# Side-chain swaps in a minibinder against ferredoxin

The binder covers a surface of loops, helix and strand, where alanines, glycines, isoleucines and a proline lie alongside acidic side chains. It belongs to a ferredoxin from Candidatus Woesearchaeota archaeon. All structures and binding effects here are computed rather than measured, and may be mistaken.

Target sequence: MTEHEHEAVQQPVQGQKPEHKEESAPVAGKRYKVIFERPGCIGAAACAAVAPQFWEIVSDGKADLTGAKRLQNNEIHELEIDEKDLAVMKDAAEACPVTVIHIEDKKTGKRII

Starting minibinder, 74 residues: GKKKKKKKFLKAYKLYLKKKIKKLGGEVDGDDDSDDEDELEEEAIKLINIAKPLEPKLKENYENTIDTMKKMDD

Predicted complex (target, then binder):
């Protein structure tokens, strides 16, 4: 019989609820996650104009986020990006007049926009 | 504050609209490189009025964009 407790957390305390944010720093993937809530998109295309390498308006009049994972039956697009792309993606999100583009800092868990 | 966001949007949107109108077979003027927010907004509305009949299935998208852009002003 295998219980949920095991020695996976050897350096910190052996427990199931970590309390220190610094120990949870991400070690894989890119630091920032872009989250696009597609149902609210009205096709204003500011994102595609600001960041054409990331955004394209497609045949249903809404945006697609290039390279994103498409979740919840295409209603959520998620893309991980590096620091070098943060500024241009933030510009695209800020230009969105209906504010459906969000960016999270995976390291701190804070929403940037 | 709010003027930097609106001007950034208008510059990006103008570029997008010009490319879309050309792709749909419409005509646009030559380039202008105004940095005046009022002139940028005037041109964006002109371009929307050109694009709307070329892409009628997106009429509401264009109209919602006009409304949104005016709310950015105040």
């Amino acid at each position: 019989m295998t219980e949920h407790e095991h020695e996976a957390v050897q350096q910190p305390v052996q427990g199931q609820k970590p309390e220190h944010k610094e120990e949870s720093a991400p070690v894989a993937g890119k630091r920032y996650k872009v989250i696009f809530e597609r149902p609210g998109c009205i096709g204003a295309a500011a994102c595609a104009a600001v960041a054409p390498q990331f955004w394209e308006i497609v045949s249903d009049g809404k945006a697609d986020l290039t390279g994103a994972k498409r979740l919840q039956n295409n209603e959520i697009h998620e893309l991980e990006i590096d620091e070098k792309d943060l500024a241009v993606m933030k510009d695209a999100a800020e230009a969105c007049p209906v504010t459906v583009i969000h960016i999270e800092d995976k390291k701190t868990g804070k929403r940037i926009i | 504050g709010k003027k930097k966001k609106k001007k950034k949007f208008l510059k990006a949107y103008k570029l997008y609209l010009k490319k879309k109108i050309k792709k749909l077979g419409g005509e646009v003027d030559g380039d202008d490189d105004s940095d005046d927010e009022d002139e940028l907004e005037e041109e964006a509305i002109k371009l929307i009025n050109i694009a709307k009949p070329l892409e009628p299935k997106l009429k509401e998208n264009y109209e919602n964009t006009i409304d949104t852009m005016k709310k950015m002003d105040d």

On binder helix 1, Lys5 hydrogen-bonds to the backbone of target Glu94, and Lys8 forms a salt bridge with target Asp91. Binder Phe9 and Tyr13 rest against target Ala46 and Ala44 respectively, while binder Tyr16 covers target Ala45, Ala49 and Ile57. On binder helix 3, Thr68 meets target Pro97.

## K57N+N64E+T68V

With K57N+N64E+T68V, the binder is predicted to bind the target about as before. These helix 3 positions start with faint contacts to target Ser59 and Ile42 and a firmer one to Pro97. The mutant cannot be placed reliably, so its contacts are unknown. The starting design remains the running best.

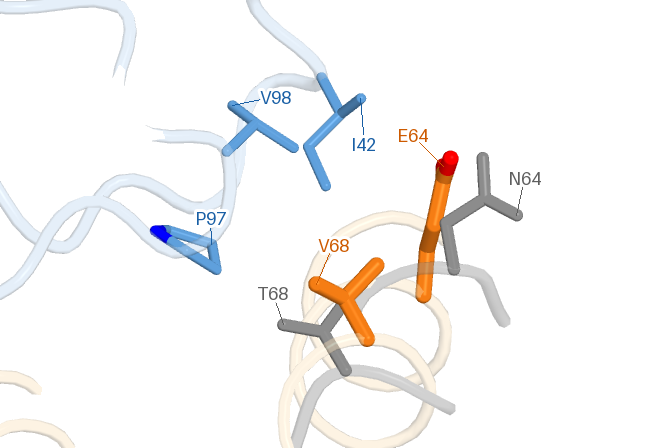
T68V and N64E near target Ile42, Pro97 and Val98, with old side chains gray, new ones orange and target residues blue. Each close-up shows one of several predicted models, with close polar atoms joined by dashes; the text goes by what most predictions agree on, which may be fewer bonds.

## E60Q+N64E

E60Q+N64E appears inconsequential for predicted binding. On helix 3, the longer Glu64 lies against target Ile42, which Asn64 only grazes, while binder position 60 makes no lasting contact either way. The added packing brings no evident gain, and neither swap is kept.

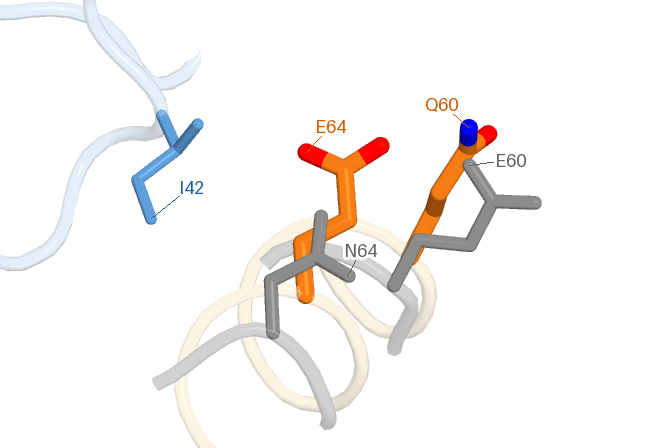
N64E and E60Q, shown with target Ile42.

## Y16Q+L58Y+T65L

Against the running best, the Y16Q+L58Y+T65L mutant is predicted to bind more weakly. Glutamine removes the helix 1 ring covering target Ala45, Ala49 and Ile57, whereas binder Leu58 and Thr65 have only marginal contacts to lose. The missing ring is a plausible cause, but there is no dependable pose to check.

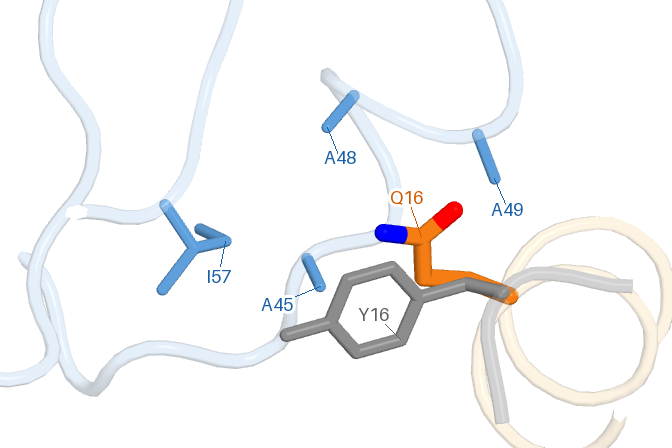
Y16Q beside target Ala45, Ala48, Ala49 and Ile57.

## F9Y+N61L

Predicted binding with F9Y+N61L worsens. Tyrosine adds a hydroxyl to the binder ring facing target Ala46, and leucine removes a helix 3 amide near target Ile42, Gly43 and Gly61. Either could mismatch the local polarity, though the mutant's placement is uncertain.

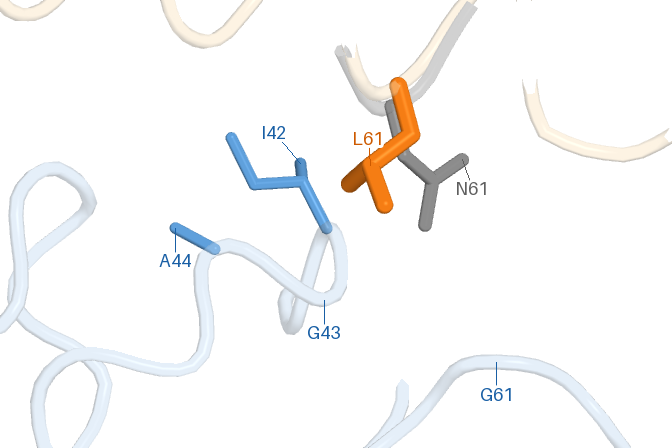
N61L, laid onto the earlier design's pose, near target Ile42, Gly43 and Gly61.

## F9P+K57T

Carrying F9P+K57T, the binder is expected to bind less readily. Proline takes away the ring against target Ala46 and probably distorts helix 1, since it lacks a backbone NH. Binder Lys57 only brushes target Ser59, so its loss seems the lesser suspect. No trustworthy pose emerges.

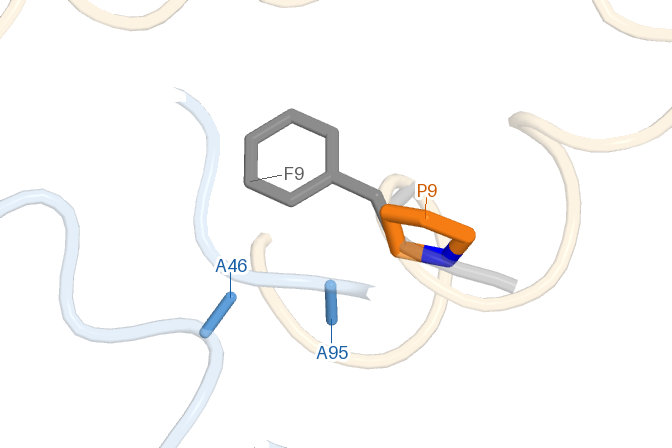
F9P, superposed on the earlier design's pose, beside target Ala46 and Ala95.

## K20Q+N64E+T65I

K20Q+N64E+T65I appears beneficial to predicted binding. Binder Ile65 settles against target Ile42 and Ala44, which threonine only skims, and binder Glu64 again leans on Ile42. Position 20 on helix 1 has no stable contact before or after. Replacing a hydroxyl with hydrocarbon suits this nonpolar patch, making T65I a likely contributor, though it is not isolated. All three swaps enter the running best.

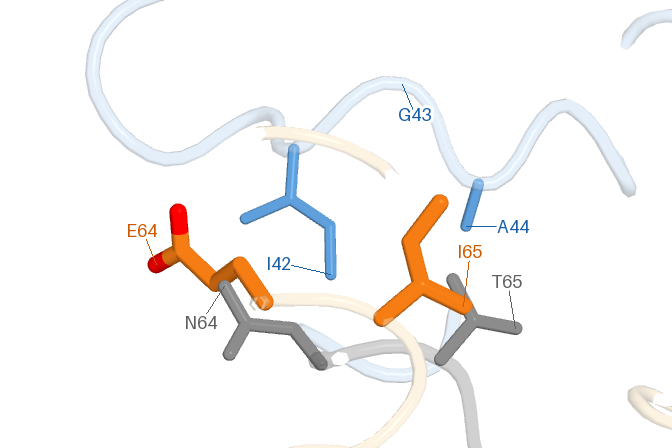
T65I and N64E beside target Ile42, Gly43 and Ala44.

## T68H+K70R

Set against the new running best, T68H+K70R is predicted to bind more weakly. Binder Thr68 contacts target Ile42 and Pro97; histidine keeps Ile42 but trades Pro97 for Val98. Binder position 70 stays out of steady contact. The larger, polar ring may fit this spot poorly.

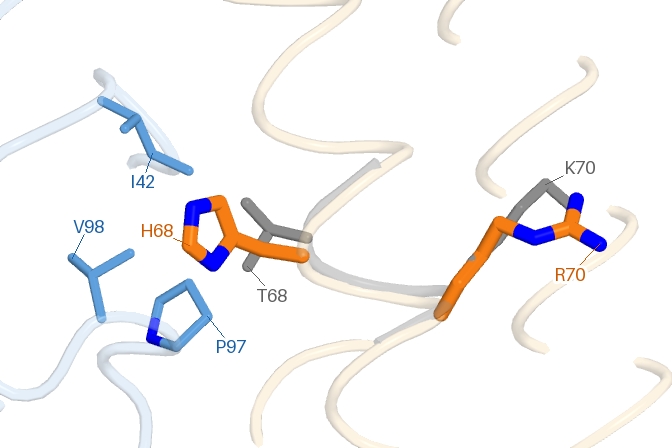
T68H and K70R, shown with target Ile42, Pro97 and Val98.

## K8R+I65E

Computed binding with K8R+I65E worsens sharply. In the running best, binder Lys8 pairs with target Asp91 and Glu94, and binder Ile65 covers target Ile42 and Ala44. Arginine preserves the positive charge, while glutamate brings a carboxylate to a nonpolar patch. Burying that charge seems the likelier problem, but the mutant has no reliable pose.

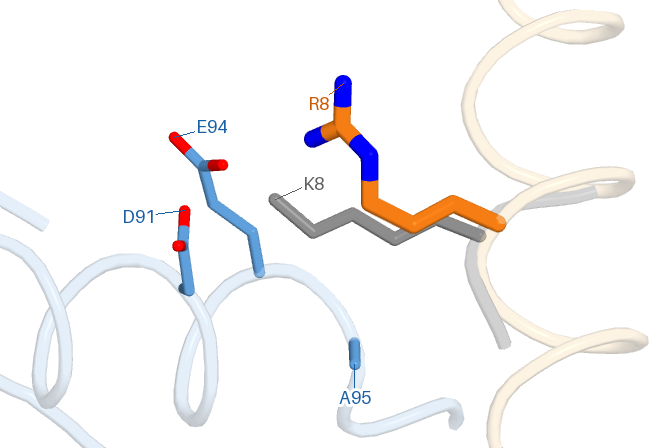
K8R, laid onto the earlier design's pose, near target Asp91, Glu94 and Ala95.

## K5I+E64L+I65T

With K5I+E64L+I65T, the binder is predicted to bind less readily. Binder Ile5 cannot make lysine's hydrogen bonds to the backbone of target Glu94 and Cys96, and it loses the packing against Pro97. Binder Leu64 still meets target Ile42, but Thr65 returns to glancing contact. The losses on both helices could contribute.

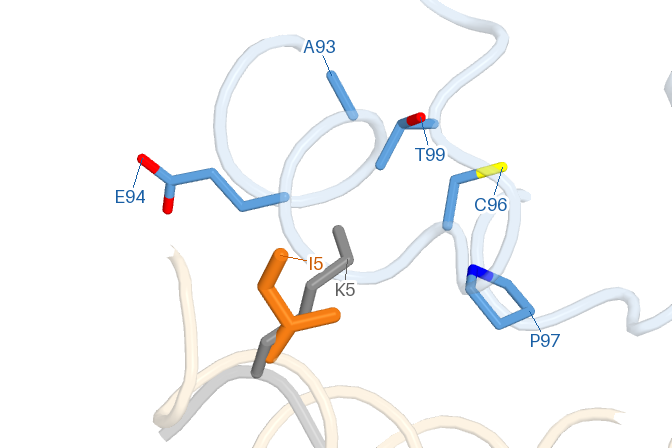
K5I near target Glu94, Cys96, Pro97 and Thr99.

## A12Q+N61D+E64L

A12Q+N61D+E64L appears strongly detrimental to predicted binding. On helix 1, the small Ala12 fits against target Ala46, where glutamine may lack room. Binder Asn61 hydrogen-bonds to the backbone of target Ile42, and aspartate has no side-chain donor. Leucine at binder position 64 preserves its contact in the previous mutant, so it is less suspect. Without a dependable pose, these remain guesses.

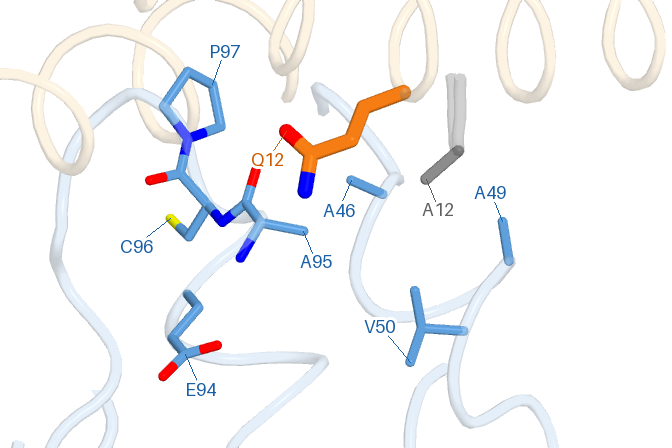
A12Q, superposed on the earlier design's pose, among target Ala46, Ala49, Val50 and Ala95.

## E43D+E60Q

The E43D+E60Q mutant and the running best are predicted to bind about equally. Neither position 43 on binder helix 2 nor position 60 on helix 3 holds a target contact before or after, which fits the flat result. The swaps are dropped.

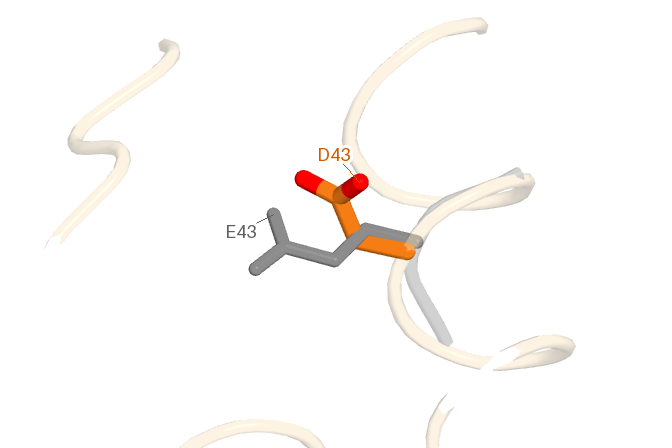
E43D, with no target residue close enough to draw.

## L58F+N61P

Modelled binding with L58F+N61P worsens. Binder Phe58 loses leucine's faint contact with target Gly61, and binder Pro61 gives up the hydrogen bond to target Ile42, merely grazing that residue. The lost bond may explain the drop, as may proline's tendency to bend a helix.

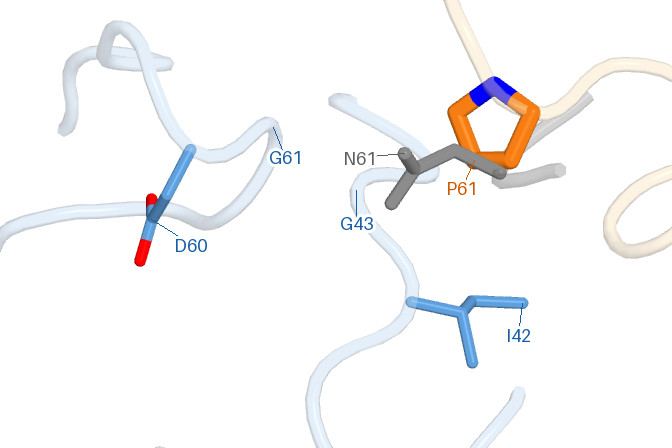
N61P near target Ile42, Gly43, Asp60 and Gly61.

## K5R+I48A

Carrying K5R+I48A, the binder is predicted to bind far more readily. Binder Arg5 retains lysine's hydrogen bonds to the backbone of target Glu94 and Cys96, and position 48 on helix 2 has no steady contact in either form. Elsewhere, binder Leu15 now meets target Ala49, and binder Lys57 lies against target Asp60 and Gly61.

The swapped residues' own contacts do not explain so large a gain. Arginine's broader donor group, the smaller helix 2 side chain, or both may help the binder seat differently. Both swaps join the running best.

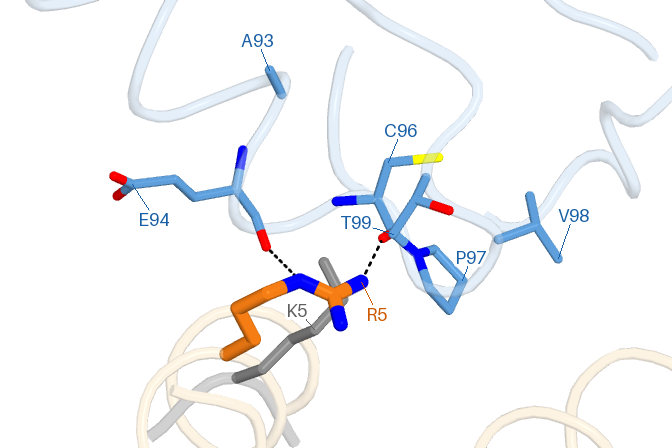
K5R beside target Glu94, Cys96, Pro97 and Thr99.

## F9L+L15R+I65L

F9L+L15R+I65L appears highly detrimental to predicted binding. It shrinks binder Phe9, which spans target Ala44, Ala46 and Pro97, puts a charge where binder Leu15 meets target Ala49, and reshapes the side chain covering target Ile42 and Ala44. Disrupted nonpolar packing is a reasonable inference, though the new contacts cannot be resolved.

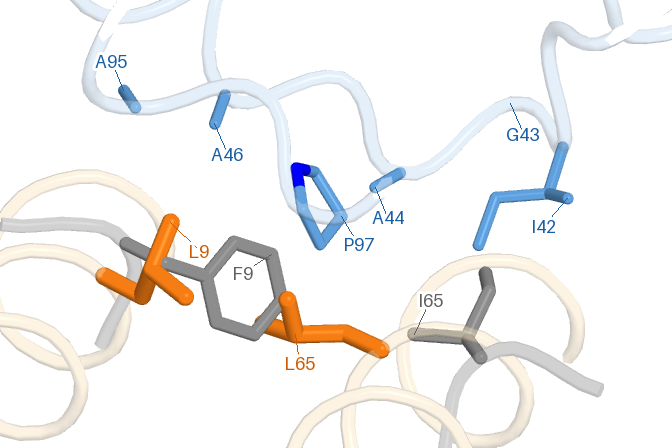
F9L and I65L near target Ile42, Ala44, Ala46 and Pro97.

## Y13F+E60Q

Compared with the running best, Y13F+E60Q is predicted to bind more tightly. Binder Phe13, lacking the hydroxyl, eases away from target Ala44. Binder Gln60 gains a hydrogen bond to the backbone of target Asp60. Nearby, binder Lys57 stops packing against Asp60 and bonds to the backbone of target Ile57, while binder Asn61 bonds to that of target Gly61.

A neutral amide plausibly approaches this acidic loop more easily than glutamate does. Yet earlier mutants containing E60Q show no gain, so any benefit may depend on Y13F or the swaps already adopted. Both are carried forward.

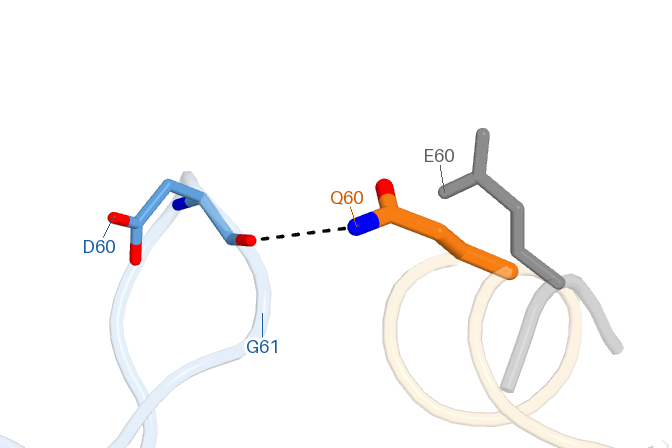
E60Q beside target Asp60 and Gly61.

## F9L+Q60N

Predicted binding with F9L+Q60N falls steeply. Leucine offers less surface than the binder ring spanning target Ala44, Ala46 and Pro97, and asparagine may be too short to reach the backbone of target Asp60. The pose is uncertain. Both mutants containing F9L fare much worse, which implicates it without isolating it.

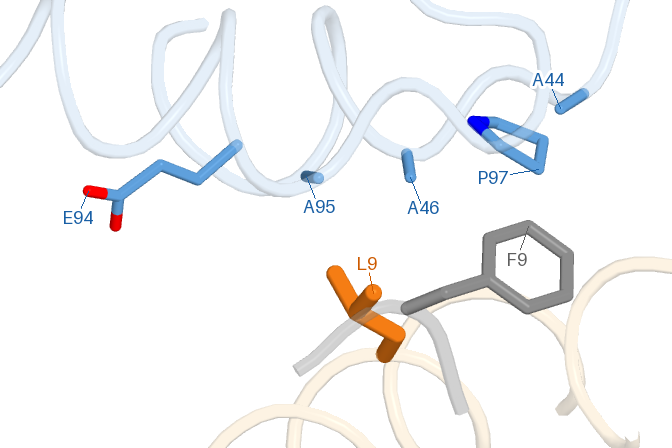
F9L among target Ala44, Ala46, Ala95 and Pro97.

## K57R+N61W

With K57R+N61W, the binder is expected to bind far less readily. Binder Arg57 still touches target Gly61 but loses the hydrogen bond to Ile57. Binder Trp61 rests on target Ile42 and Lys62 in place of asparagine's backbone bonds, and binder Gln60 lets go of target Asp60. The added bulk seems to pry this polar network apart.

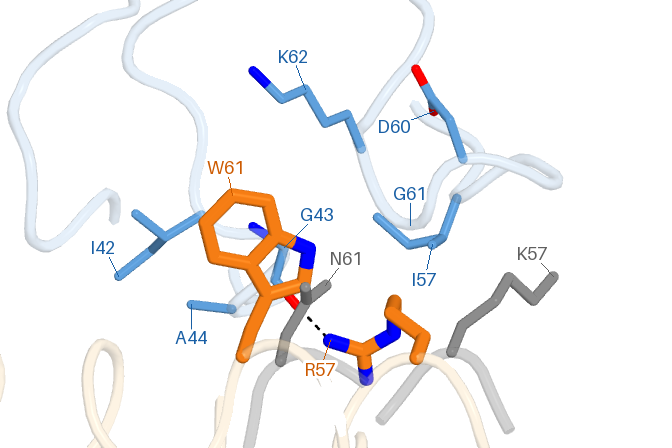
K57R and N61W near target Ile42, Ile57, Asp60, Gly61 and Lys62.

## L15M+N61I

L15M+N61I appears severely detrimental to computed binding. Binder Met15 keeps the contact with target Ala49, but binder Ile61 cannot reproduce the hydrogen bonds to target Ile42 and Gly61. The bonds from binder Lys57 and Gln60 vanish too, suggesting that Asn61 helps position this stretch of helix 3.

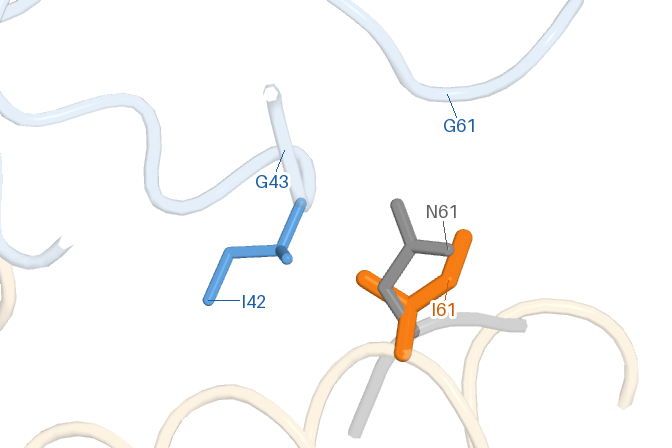
N61I beside target Ile42, Gly43 and Gly61.

## K57N+T68V

The K57N+T68V mutant is predicted to bind about as well as the running best. Binder Asn57 keeps the packing against target Ile57 and Gly61, while its hydrogen bond moves to the backbone of target Val58. Binder Val68, similar in shape to threonine, retains target Ile42 and Pro97 and adds Val98. The substitutes seem to do the same jobs, and neither is kept.

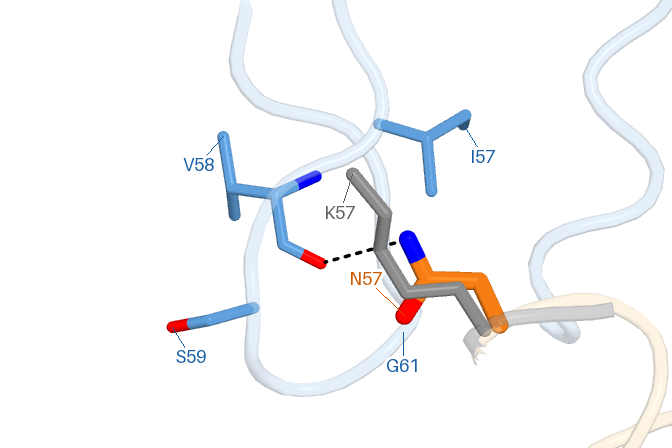
K57N near target Ile57, Val58, Ser59 and Gly61.

## K5R+Y13F+K20Q+I48A+E60Q+N64E+T65I

The overall best design carries these seven swaps. It is predicted to bind far better than the start, and its interface is modelled with confidence.

Final sequence: GKKKRKKKFLKAFKLYLKKQIKKLGGEVDGDDDSDDEDELEEEAIKLANIAKPLEPKLKQNYEEIIDTMKKMDD

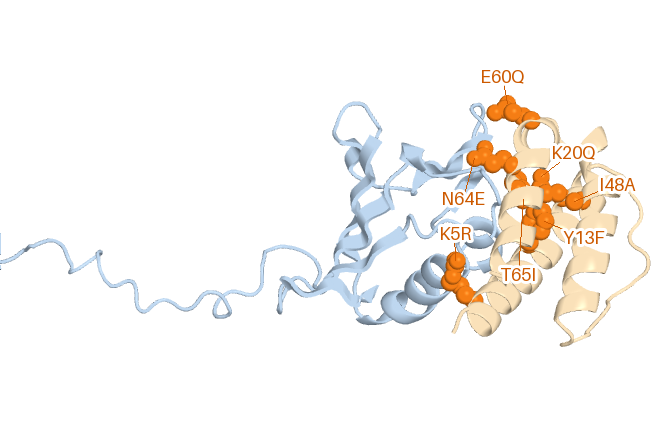
The whole final complex, with the target pale blue, the binder pale orange and side chains that differ from the start as orange spheres.

## What this target wants from a binder

The predictions favor closely fitted nonpolar side chains over the target's alanines, Ile42 and Pro97. On binder helix 1, that means the ring of Phe9, a small Ala12, a hydrophobic Leu15 and the broad face of Tyr16. On helix 3, Ile65 covers target Ile42 and Ala44, supported by binder Glu64, Met72 and a compact, branched threonine or valine at position 68.

Around this patch, they favor hydrogen bonds to the target's backbone. Binder Arg5 reaches target Cys96, binder Gln60 reaches target Asp60, and binder Asn61 links target Ile42 and Gly61. Lysine or asparagine can serve at binder position 57, while binder Lys8 supplies a positive charge for target Glu94.

The predictions disfavor replacing binder Phe9 or Asn61, since every mutant that does so fares worse. They also argue against charge at binder positions 15 and 65, extra bulk at 12 and 68, and proline within the contacting helices. Because the swaps always come in groups, each single-position preference is an inference.